Student: A lone tyrosine sits among basic and aliphatic side chains at this site on PhoU, the phosphate-specific transport system accessory protein from Candidatus Cloacimonadota.

The target is: MLETRIQELKQMLISEAGLVEKMVSLSVDGLYKNIPSLLENVLALEDQVNQTELEIDDKCITTIALYQPEARDLRLILMIYRINNDLERLADQAVNISESTAHLMDNPVVYELPELEQMKSNTLTMLKNSLDALVKEDVALSHQVCSEDNTVDSLNRQIYHHLVELIQANPILTSQYLHLLRIAKNLERIADLSTNIAENTIYLAIGKVVRHRSEDIPPISS

The starting minibinder is: MSSSAAEEFFADFLSYFLSVIADYFIDGDEDGDGDGDESDELFDRLVDEFIEFTEPFDRLLRQ

How do they meet?

Tutor: Structures and outcomes here are computed, not measured, with each change judged by a model's rating of the interface. Positions up to 63 are the binder's, and all higher numbers are the target's. The binder's first helix lies against Y160, V164 and I167. Its second covers L178 and offers aspartates to R89, R182 and R189.

Student: What do D44S, F50V and L61I do together?

Tutor: In the second helix, D44 forms a salt bridge with R189, F50 rests on L178, and L61 touches I172. The mutant is predicted to bind worse and is dropped. It has no reliable placement on the target. Lost charge and reduced hydrophobic bulk could both contribute.

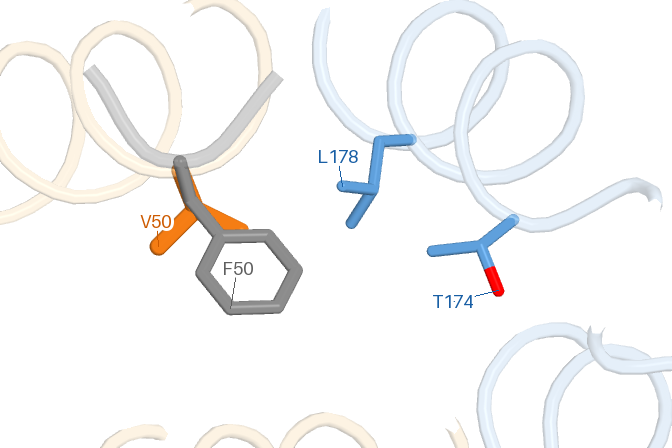
F50V near target T174 and L178, with the old side chain gray, the new one orange and target residues blue. Dashes in these pictures mark polar contacts in a single prediction; the text goes by what most predictions agree on, which may be fewer bonds.

Student: And F10H, G34Y and I51A?

Tutor: F10 in the first helix meets P171 and T174, loop residue G34 has no regular partner, and I51 covers L178 and H179. This combination is predicted to weaken binding, so the start remains the current lead. The pose becomes uncertain, perhaps because nonpolar contact is lost from both helices.

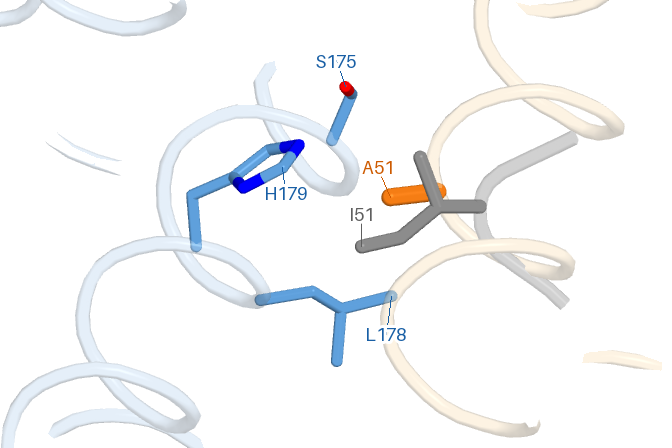
I51A beside target S175, L178 and H179.

Student: What about F10Y alone?

Tutor: Adding a hydroxyl to the ring that meets P171 and T174 is predicted to be neutral, and it is not kept. Y10 retains only P171, while L18 gains I167. Either ring seems acceptable here.

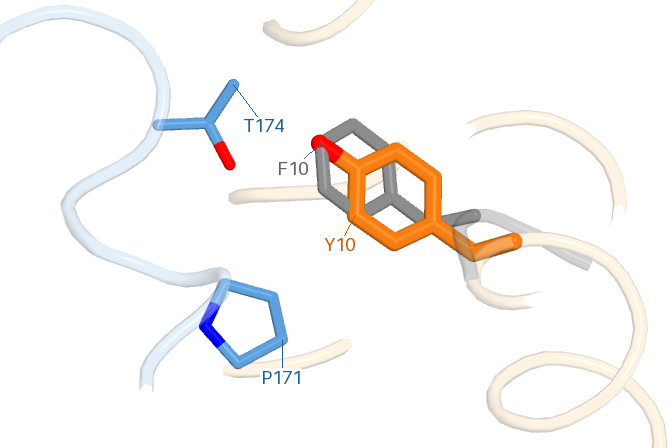
F10Y with target P171 and T174.

Student: How does D31G fare?

Tutor: D31 lies in the loop, without a lasting target contact. Predicted binding is about the same, and the current lead stands. Glycine finds no partner either. Elsewhere, D40 pairs with K185 and R62 leaves I172.

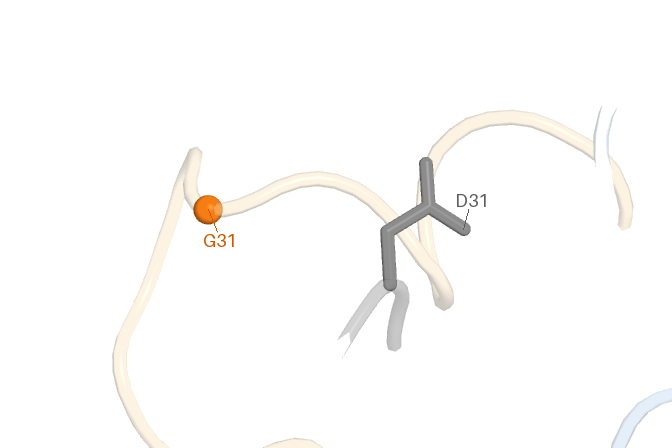
D31G, with the old binder laid onto the new pose.

Student: And reversing that charge with D31K?

Tutor: Replacing the same unengaged aspartate is again predicted to be neutral, so D31 stays. Lysine also makes no steady contact, suggesting that charge matters little at this position.

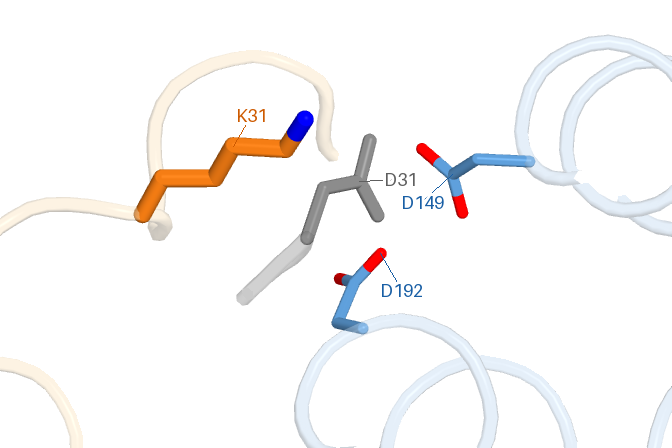
D31K with target D149 and D192, the old binder overlaid on the new pose.

Student: What happens with Y24R?

Tutor: Y24, late in the first helix, has a backbone hydrogen bond with K185. The mutant is level by the score and is set aside. R24 only grazes K185, so the ring appears dispensable.

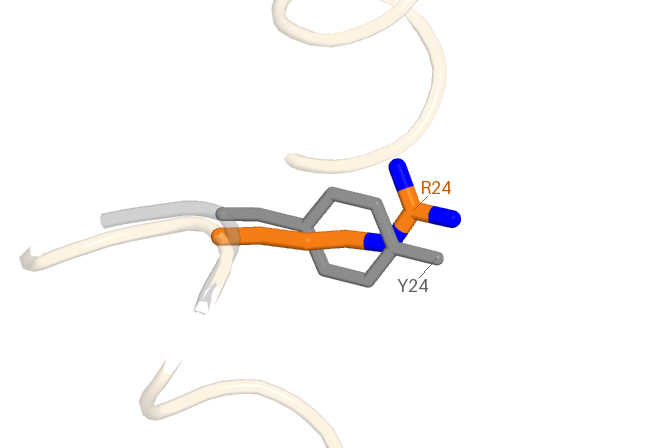
The binder's Y24R change.

Student: What about F25Y, F43W and D58E?

Tutor: F25 lies against N156, Y160, L181 and K185. In the second helix, F43 touches K185, and D58 just reaches I172 and S175. This mutant is predicted to bind better and becomes the current lead. Y25 keeps those neighbours and hydrogen-bonds to N156, while W43 spreads across L181, R182 and K185. E58 settles against I172 and S175, hydrogen-bonding to S175 and the backbone of T174 and S175. A broader ring and a longer acid plausibly improve the fit, though their contributions cannot be separated.

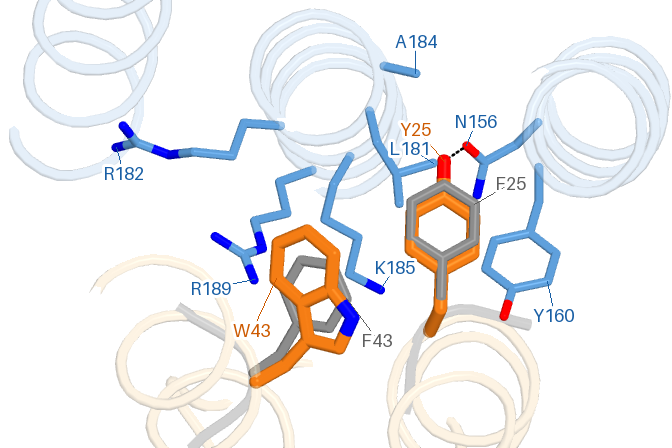
F25Y and F43W among target N156, Y160, L181, R182 and K185.

Student: From there, what do I26T, F50M and E58V do?

Tutor: Loop residue I26 touches R157 and Y160, F50 covers L178, and E58 makes those hydrogen bonds. The set is predicted to be deleterious and is discarded. No dependable pose emerges. Valine's side chain cannot hydrogen-bond, which is one possible cause among the three changes.

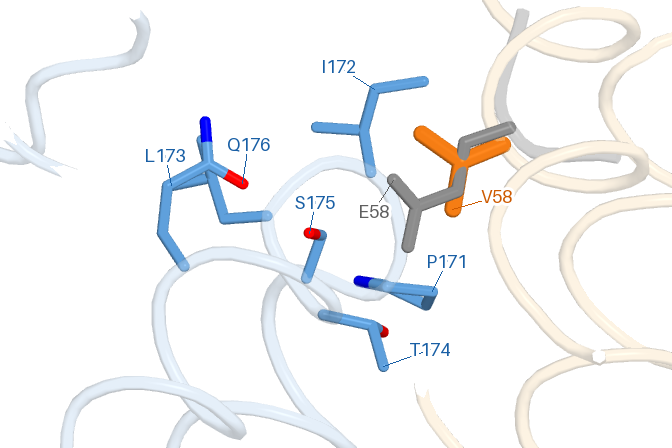
E58V beside the target stretch from P171 to Q176.

Student: And D35S, D40Q and T54Q?

Tutor: D35 in the loop brushes R89. In the second helix, D40 pairs with K185 and R189, and T54 skims S175. Predicted binding hardly moves, and none is kept. S35 has no partner, Q54 still skims S175, and Q40 hydrogen-bonds to Q93 and N186. New salt bridges, D37 to R189 and D44 to R182, may offset those lost.

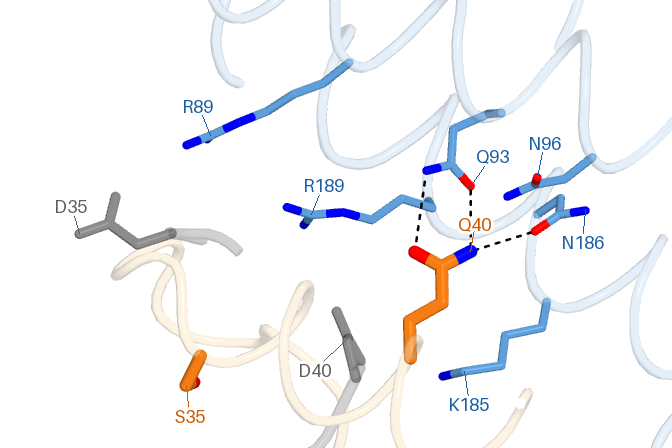
D40Q and D35S near target R89, Q93, K185, N186 and R189.

Student: What does I26R do?

Tutor: It replaces the isoleucine resting on R157 and Y160. The mutant is predicted to bind more tightly and is carried forward. R26 has no steady target contact, but D27 now pairs with R157 and F17 reaches L178, while Y25 leaves N156. The benefit may come indirectly, from the interface resettling.

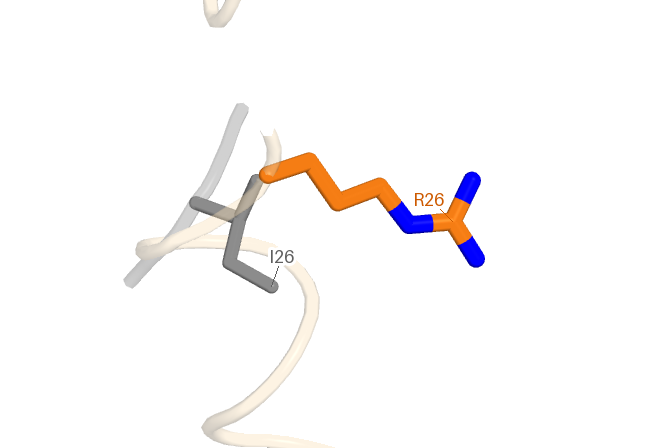
I26R, with the old binder superimposed on the new pose.

Student: How about L14N?

Tutor: L14, in the first helix, leans on I167. Asparagine is inferior by the score, so leucine stays. N14 still meets I167 and adds a hydrogen bond to T174, but F17 loses L178, I21 loses Y160 and W43 loses R182. A polar amide probably suits this nonpolar patch poorly.

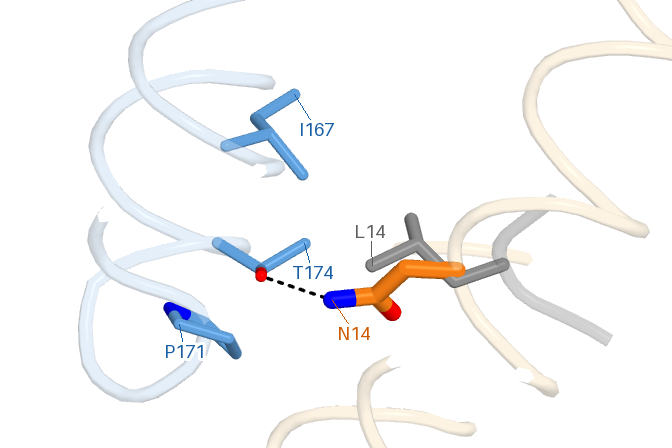
L14N with target I167, P171 and T174.

Student: And T54A?

Tutor: T54 has no persistent target contact in the current lead. The change is predicted to be beneficial and is adopted. A54 has none either, but F50 gains T174 and R62 hydrogen-bonds to Q176. Alanine's small size and preference for helices may help the second helix settle.

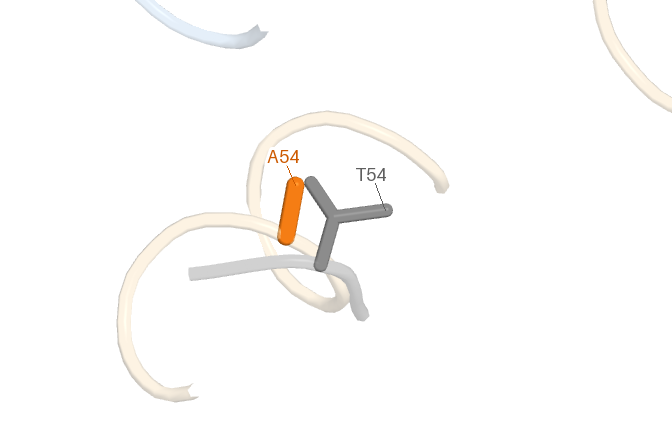
The binder's T54A change.

Student: What follows from D27A?

Tutor: D27 makes the loop's salt bridge with R157. Removing it is predicted to be neutral, and the current lead is unchanged. A27 scarcely reaches R157, so that bridge seems to add little, perhaps because water competes for both charges.

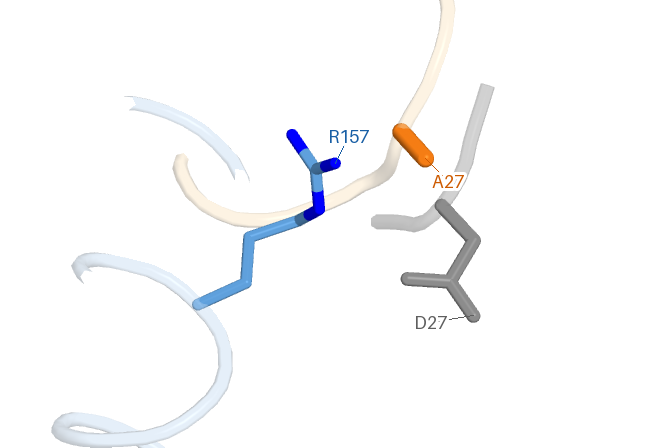
D27A beside target R157.

Student: What about L14I, I21L and L42M?

Tutor: L14 touches I167, I21 in the same helix touches Y160, and L42 in the second has no target partner. The mutant is predicted to bind more weakly and is dropped. I14 shifts to P171, L21 only brushes Y160 and L178, and M42 stays unengaged. F17 and W43 also lose L178 and R182, respectively. Looser packing may be responsible, but no single change can be blamed.

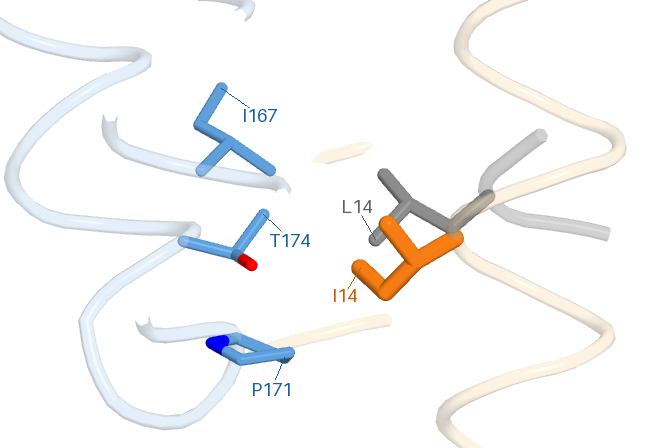
L14I near target I167, P171 and T174.

Student: And Y25S?

Tutor: Y25, at the end of the first helix, lies against Y160. Serine is predicted to bind far worse, so tyrosine remains. S25 makes only glancing contact with K185, and the D27 bridge to R157 disappears. The likely cause is the missing ring, since both phenylalanine and tyrosine reach Y160.

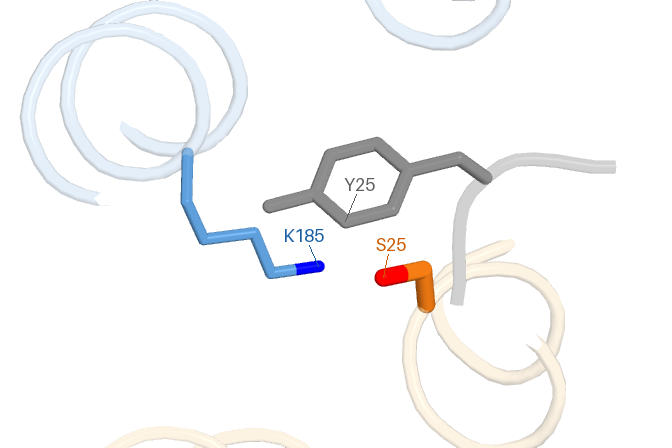
Y25S with target K185, the old binder laid onto the new pose.

Student: How do F10Y, F13Q and L14I fare?

Tutor: Along the first helix, F10 touches P171, F13 has no steady partner, and L14 meets I167. Together the changes are predicted to strengthen binding, and all are kept. Y10 skims P171, T174 and S175, Q13 stays free, and I14 rests on P171 and T174. L18 regains V164, and E55 hydrogen-bonds to H179. Earlier, F10Y was neutral and L14I belonged to an inferior mutant, so F13Q or the combination may matter. The contacts do not settle which.

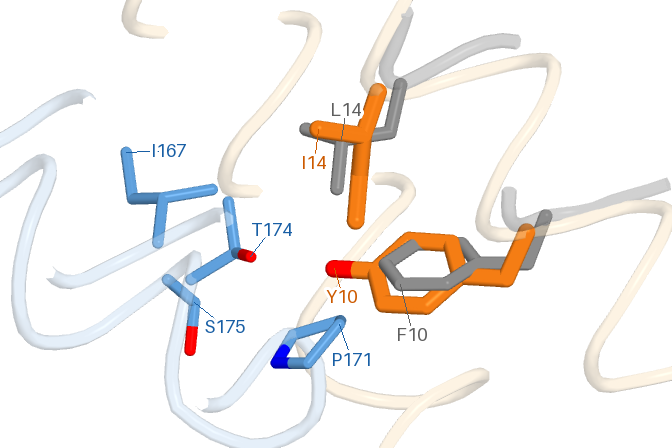
L14I and F10Y with target I167, P171, T174 and S175.

Student: Which design is best overall?

Tutor: That one, which is predicted to bind far better than the start, with a confidently modelled interface. It carries F10Y, F13Q, L14I, F25Y, I26R, F43W, T54A and D58E.

Its sequence is: MSSSAAEEFYADQISYFLSVIADYYRDGDEDGDGDGDESDELWDRLVDEFIEFAEPFERLLRQ

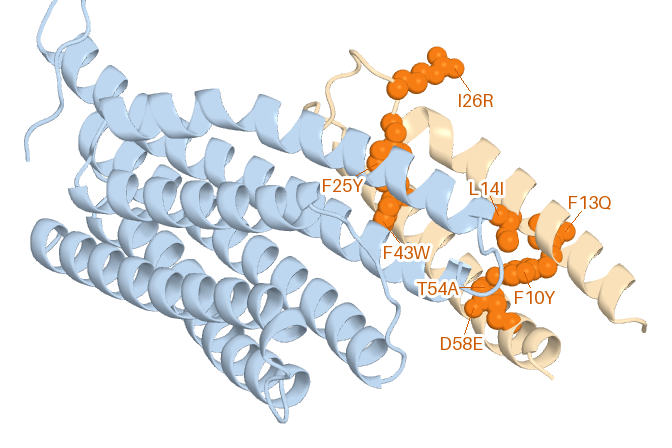
The final complex, with the target pale blue, the binder pale orange and side chains that differ from the start as orange spheres.

Student: So what does this target want from a binder?

Tutor: The predictions favor an aromatic ring at binder position 25 against Y160, the clearest single requirement. They also favor nonpolar side chains at 14 and 18 along the patch from V164 to T174, and F17, F50 and I51 around L178. W43 across L181, R182 and K185, and E58 bonding to T174 and S175, look useful, though they arrived together with Y25.

Acids at 37, 40, 44 and 48 complement R89, R182, K185 and R189, but some salt bridges appear replaceable. Arginine at 26 and alanine at 54 are favored without steady contacts of their own, while 24, 27 and 31 tolerate the changes tried. The predictions argue against shrinking 25 to serine, putting a polar amide at 14, or stripping several of the second helix's contacts at once.